Designing a minibinder against the phosphohistidine phosphatase SixA

This site on SixA, a phosphohistidine phosphatase from Alteromonadaceae, poses a problem of mixed chemistry. Nonpolar methionine, proline and leucine side chains lie among charged residues and loop backbone, so a binder must cover greasy surface without leaving polar groups buried and unpaired. All structures here are computed, and every stated effect on binding comes from a calculation rather than an experiment.

Target sequence: MRNNMSGQSSKDGILLFIMRHGEAEPLCQDDKGRQLTEVGRGQVARAAYWLQRQFLPEKQIDLVLVSPYRRTRQTFDTISAVISARHMEICQDITPNGHADWVHDYLDARLQQPEKDGMPLTSLMVVSHMPLVSYLVDSLCQSHTTSLFSTASIAVVNYWPEQHKGQLLYHYQGD

Starting binder sequence: MVEELFEKFFEYHRKHASSSPEEAEKKYKEFKKFLEEEKEKSKDEEMRIVIQNLLFLQKRLHVNGLKLSDEEIKKKFISNL

Co-folded model of the target and the binder:
Amino acid sequence: MRNNMSGQSSKDGILLFIMRHGEAEPLCQDDKGRQLTEVGRGQVARAAYWLQRQFLPEKQIDLVLVSPYRRTRQTFDTISAVISARHMEICQDITPNGHADWVHDYLDARLQQPEKDGMPLTSLMVVSHMPLVSYLVDSLCQSHTTSLFSTASIAVVNYWPEQHKGQLLYHYQGD
Amino acid sequence: MVEELFEKFFEYHRKHASSSPEEAEKKYKEFKKFLEEEKEKSKDEEMRIVIQNLLFLQKRLHVNGLKLSDEEIKKKFISNL
């Protein structure tokens, strides 16, 4: 029987899902306000179903960090129809101008915080932009892959916060 | 504007992809400097974002030794910025 790389009973690390927003309107001066296209919404929905089937039998992610840009917020809204977030936070550090090493440091700090409800984080999703998502995966995995993220693609990383390092399990590029 | 920058990127890549490793390294460093300077002087957020993505693509093409046509670059990267 074939298991996903993460395994259902894996306790080795925290699952990080690094996602680029879906296809958006063409580049324009109001970049922050660019919205998802209907094609982009379809991409995101398919990616969410893929993620749910492969890694999320409970249909829930413990924490989702979302860039404040309209297209990333709309990406999260579309995901929400398939996968719930126990907590969601707007994160100013994961905008297109973000610095991967700073985001990596932030994630380590956030993952080490005590949770008020006593439930540790076992999964975390970042909804962000190219090129940041690619550099972030390299920072997390200590690699130099420079993976291309198609719109709505998701990199799945098994991550050990105490080692500040993860392993790329799979990169869904859609279709 | 953005279209002119894309045309310069296509010309750079064609020359870089057909160069020896030593010449490719030199072309990579020269074009990277050009992109960084264009980014610093640009006040247009759209242009800055495009340049950030071109710096990424330039690095990916260089590090992996990739040789793409102009149309492949347009389809895979530019159409989805």

The 81-residue binder meets the target through its third and fourth helices and its C-terminus. Each candidate makes one edit to the reference, the best design so far, which is initially the starting binder.

Leu81Phe, at the binder's C-terminus, is strongly disfavored by the calculation. The leucine rests against target Leu27 while its backbone hydrogen-bonds to target Arg34. With phenylalanine, the binder cannot be placed reliably. The ring may be too bulky here, although there is no dependable structure to confirm this.

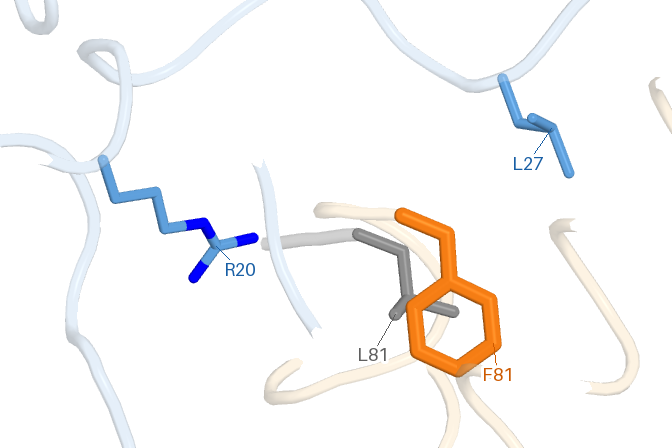
Leu81Phe near target Arg20 and Leu27, with the old side chain gray, the new one orange and target residues blue. Throughout, dashed lines are the polar contacts of just the one model drawn; the text goes by what most predictions agree on, which may be fewer bonds.

Asn53Val, in helix 3, also comes out far behind in the prediction. The asparagine only grazes target Met130 and Pro131, yet valine leaves the binding arrangement uncertain. Such light contacts do not explain so large a loss.

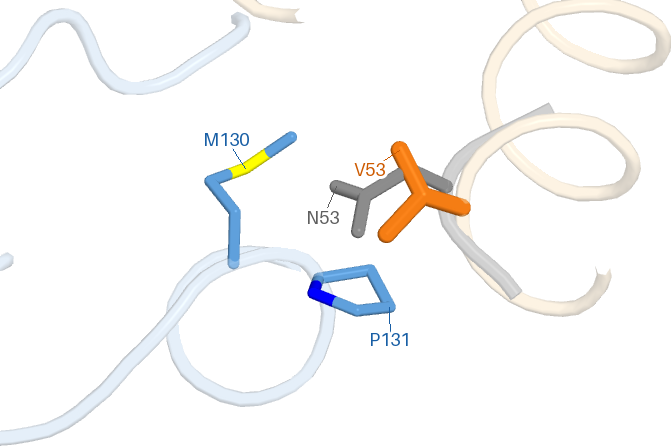
Asn53Val beside target Met130 and Pro131.

With Glu46Thr, earlier in helix 3, the modelled interface improves. Glutamate lies against target Leu27 and Cys28. Threonine keeps the Leu27 contact and hydrogen-bonds to the Cys28 backbone, while binder Asn80 loses touch with target Thr151. A short, neutral side chain may suit this loop better than an acid, particularly with target Asp31 nearby. This candidate becomes the reference.

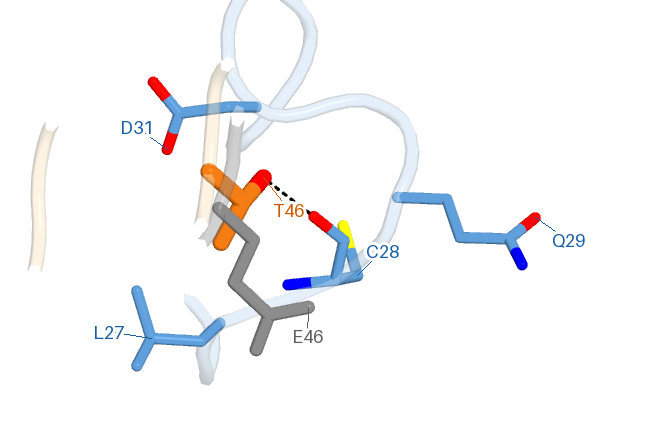
Glu46Thr with target Leu27, Cys28, Gln29 and Asp31.

Arg60Tyr, in helix 3, outperforms that reference in silico. Arginine hydrogen-bonds to the backbone of target Thr146 and leans on target Leu148, and tyrosine keeps only the latter contact. Binder Thr46 also loses its new hydrogen bond, and binder Leu81 parts from target Leu27. Since the gain comes despite these losses, a plausible reading is that an aromatic ring covers the nonpolar leucine better than a flexible, charged chain. The edit is carried forward.

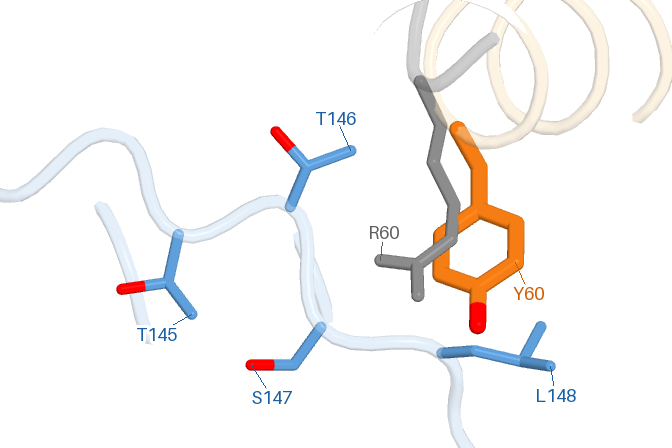
Arg60Tyr alongside target Thr145, Thr146, Ser147 and Leu148.

The modelled interface deteriorates sharply with Phe56Lys. From helix 3, the phenylalanine contacts target Met130, Pro131, Ser134, Tyr135, Thr146 and Leu148, whereas the lysine variant yields no trustworthy complex. Lysine probably fills this largely nonpolar patch poorly, and burying its charge would be costly.

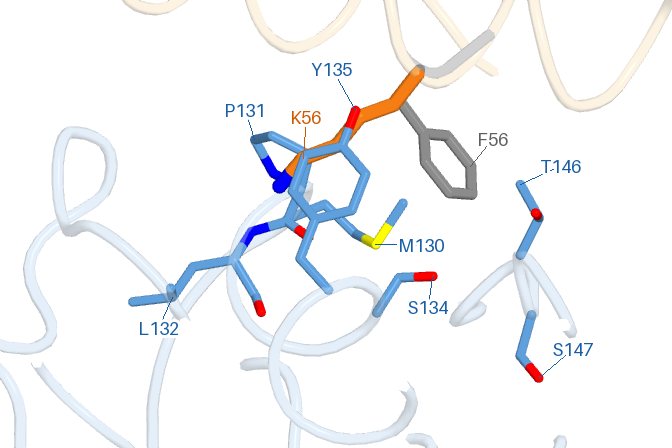
Phe56Lys laid onto the earlier design's pose, among target residues including Met130, Pro131, Ser134, Tyr135 and Thr146.

Gln52Asn, in helix 3, is favored by the calculation. Both amides rest on target Pro131, but asparagine, one methylene shorter, also hydrogen-bonds to target Asn97. The shorter reach seems to put the same functional group where it has a partner. Asn52 joins Thr46 and Tyr60 in the reference.

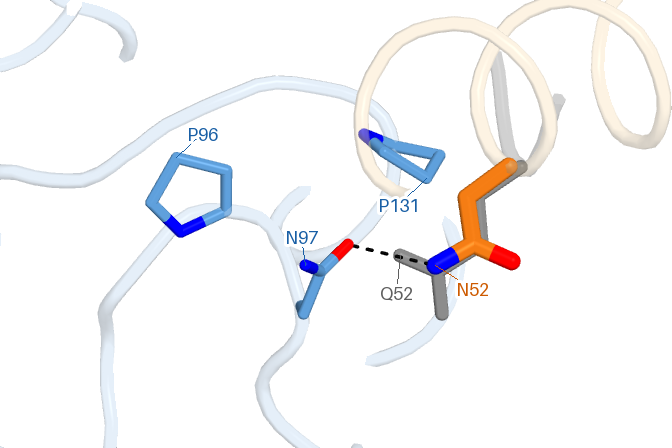
Gln52Asn with target Pro96, Asn97 and Pro131.

Asn80Leu, in helix 4, leaves the prediction about level and is not kept. The backbone hydrogen bond to target Arg20 persists, and leucine adds packing against target Met130 and Leu148. Elsewhere, the backbones of binder Ile49 and Ser79 bond to target Asn97 and Arg20, respectively, and binder Leu81 regains target Leu27. However, binder Asn53 loses a hydrogen bond that it now makes to the target's Met130 backbone, and binder Phe77 leaves Leu148. Gains and losses may cancel.

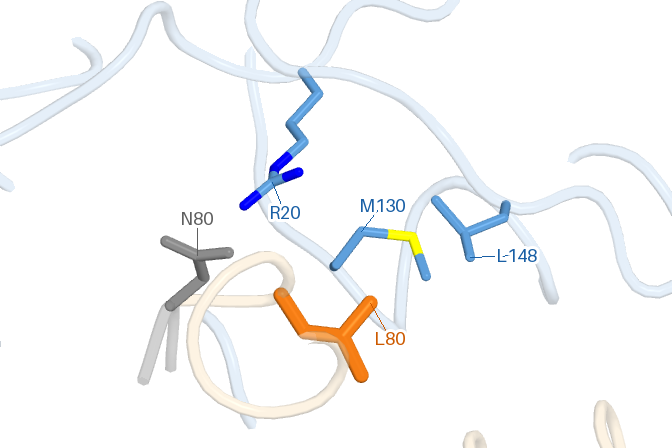
Asn80Leu with target Arg20, Met130 and Leu148, the old binder laid onto the new pose.

Asn53Val, now made on the updated reference, underperforms in silico. Valine's side chain cannot replace the hydrogen bond to the backbone of target Met130, and it merely brushes that residue and Pro131. Binder Leu81 also loses its bond to target Arg34. The edit appears to surrender a polar contact for almost no packing.

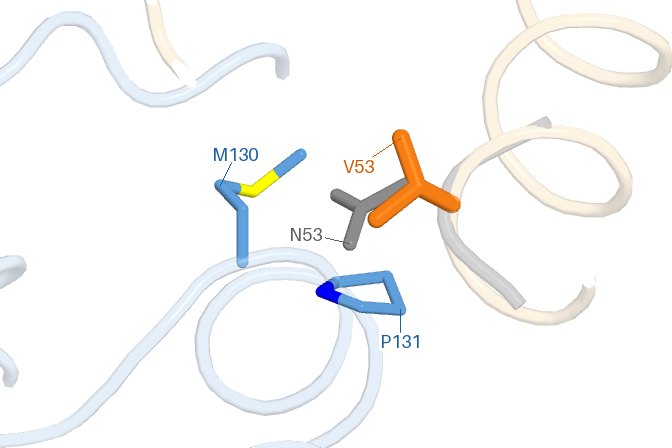
Asn53Val in the updated reference, next to target Met130 and Pro131.

Leu81Glu comes out far behind in the prediction. The backbone still bonds to target Arg34, and glutamate adds a salt bridge to target Arg20, so the contacts do not account for the result. One possibility is that stripping water from an acid beside the terminal carboxylate costs more than the bridge repays.

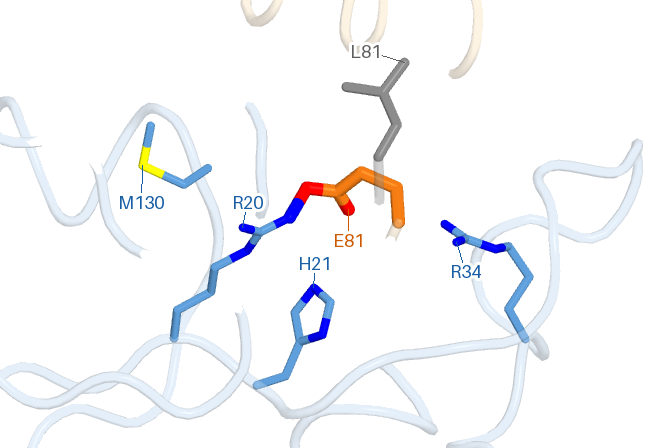
Leu81Glu with target Arg20, His21, Arg34 and Met130.

The calculation is essentially indifferent to Asn80Glu, and the reference stands. Glutamate preserves the backbone bond to target Arg20, forms a salt bridge with it and touches target Thr151. Again, pairing a charge with this arginine brings no predicted benefit.

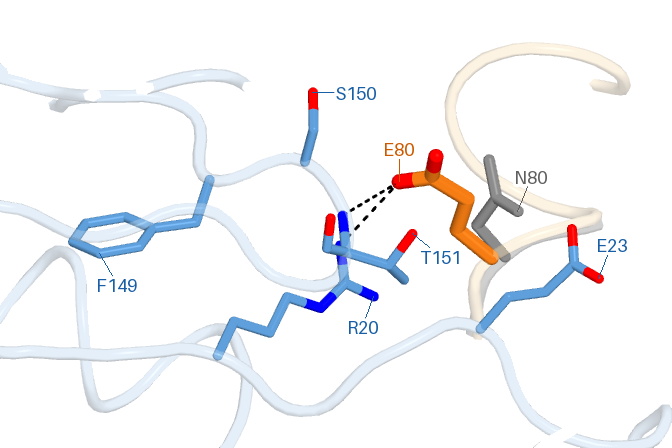
Asn80Glu near target Arg20, Glu23, Phe149, Ser150 and Thr151.

Phe56Trp performs about as well as the reference in silico and is not adopted. Tryptophan covers the same target residues as phenylalanine and adds a hydrogen bond to target Ser134. Together with the lysine result, this suggests that aromatic coverage matters more here than an extra polar contact.

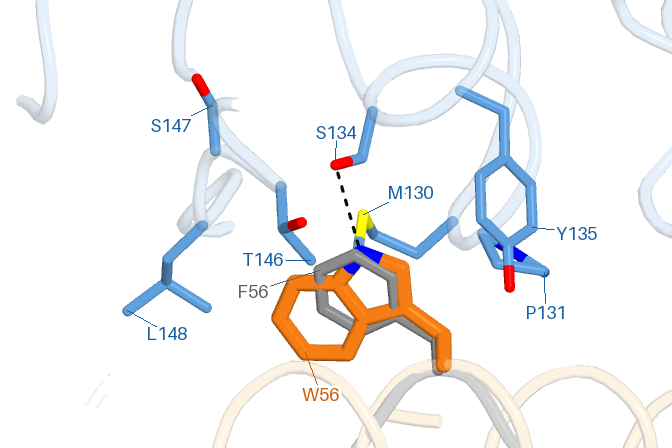
Phe56Trp among target residues including Met130, Pro131, Ser134, Tyr135, Thr146 and Leu148.

Phe77Ser, in helix 4, is disfavored by the calculation. The ring sits against target Leu148, while serine finds no lasting partner on the target. A new bond from the backbone of binder Leu81 to target His21 apparently fails to make up for the lost packing.

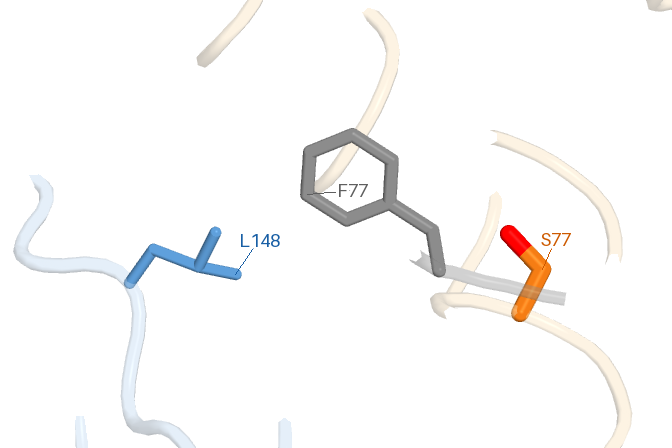
Phe77Ser beside target Leu148.

With Asn53Met, the modelled interface deteriorates. Methionine lies against target Met130 but gives up the hydrogen bond to its backbone. Both a branched and a flexible nonpolar replacement fall behind, which points to a preference for the small polar amide.

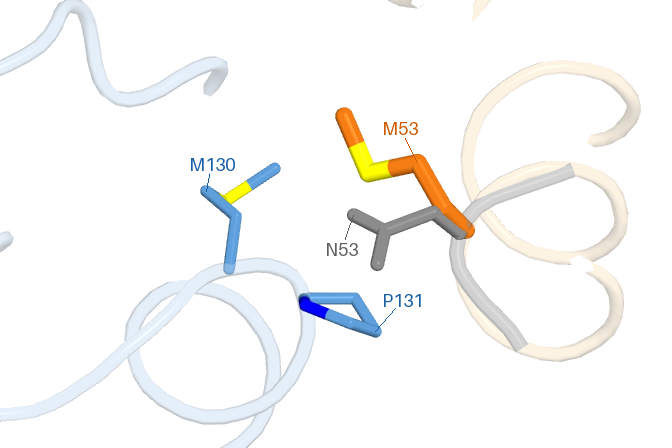
Asn53Met with target Met130 and Pro131.

Phe77Val underperforms by a wide margin in silico. Like serine, valine fails to hold target Leu148. Binder Asn53 and Asn80 also lose their hydrogen bonds to target Met130 and Arg20, respectively. In exchange, Asn80 touches Met130, and the backbones of binder Phe56 and Ser79 bond to target Tyr135 and Arg20. This wider rearrangement, perhaps reflecting valine's poor fit in helices, may be why it fares worse than serine.

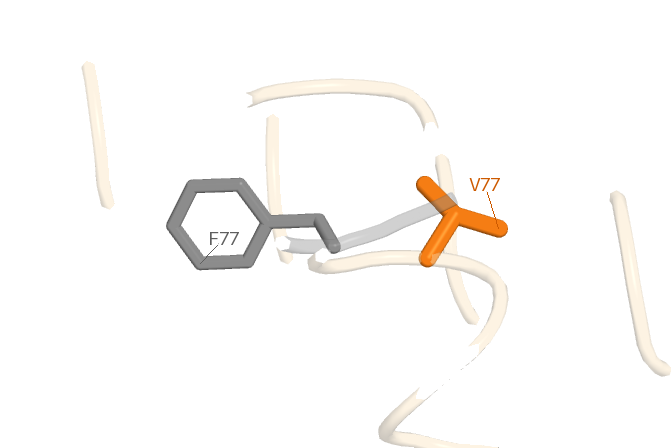
Phe77Val, with the old binder laid onto the new pose.

Leu55Ile, in helix 3, makes no appreciable difference to the prediction and is set aside. Either isomer only skims target Tyr135, and a hydrogen bond gained between binder Glu45 and target Tyr69 brings no evident advantage.

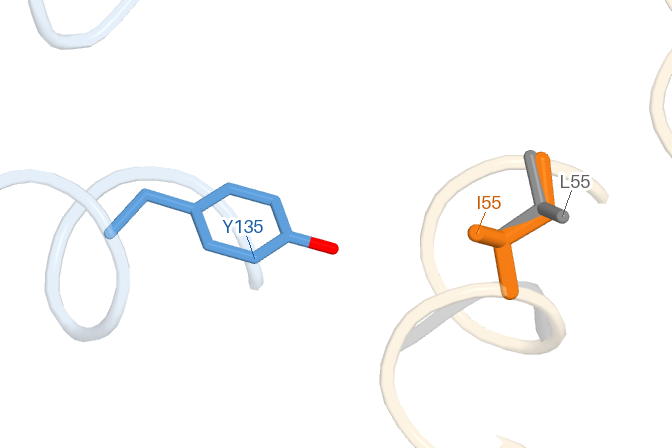
Leu55Ile near target Tyr135.

Ser42Thr, in a binder loop, comes out about even with the reference, which is retained. Neither side chain engages the target consistently, which probably explains the indifference, although the backbone of binder Glu45 gains a hydrogen bond to target Asn97.

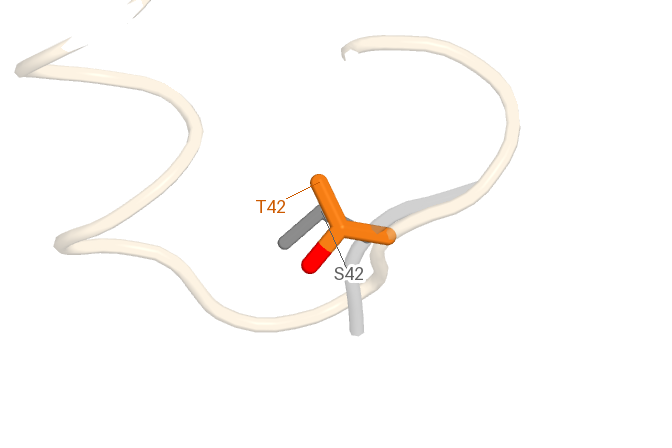
Ser42Thr, with no target residue close enough to be drawn.

The best design overall is Glu46Thr + Gln52Asn + Arg60Tyr. It comes out far ahead of the starting binder in the prediction, with a confidently modelled interface.

Final binder sequence: MVEELFEKFFEYHRKHASSSPEEAEKKYKEFKKFLEEEKEKSKDETMRIVINNLLFLQKYLHVNGLKLSDEEIKKKFISNL

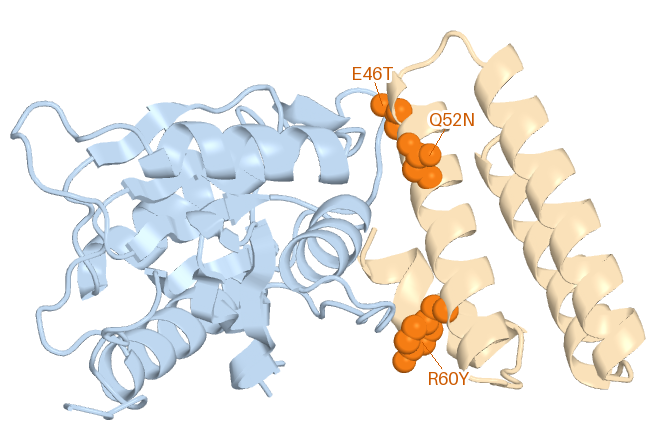
The final complex, with the target pale blue, the binder pale orange and the side chains changed by Glu46Thr + Gln52Asn + Arg60Tyr as orange spheres.

The predictions favor an interface built around an aromatic ring at binder position 56, either phenylalanine or tryptophan, covering the target patch around Met130, Pro131, Tyr135 and Leu148. Binder Tyr60 and Phe77 extend that coverage over Leu148, with Tyr60 and Lys59 also meeting target Thr146 in the final model and Ile49 resting on target Pro96.

Around this core, the calculation prefers short, neutral, polar side chains on the binder: Asn52 bonding to target Asn97, Asn53 bonding to the target's Met130 backbone, and Thr46, which ends up against target Asp31. Binder Glu45 pairs with target Lys32, and the backbones of binder positions 80 and 81 hold target Arg20 and Arg34. Positions 42, 55 and 80 tolerate the replacements tried, without gain. The predictions argue against lysine at 56, nonpolar replacements at 53, small side chains at 77, and exchanging Leu81 for phenylalanine or glutamate.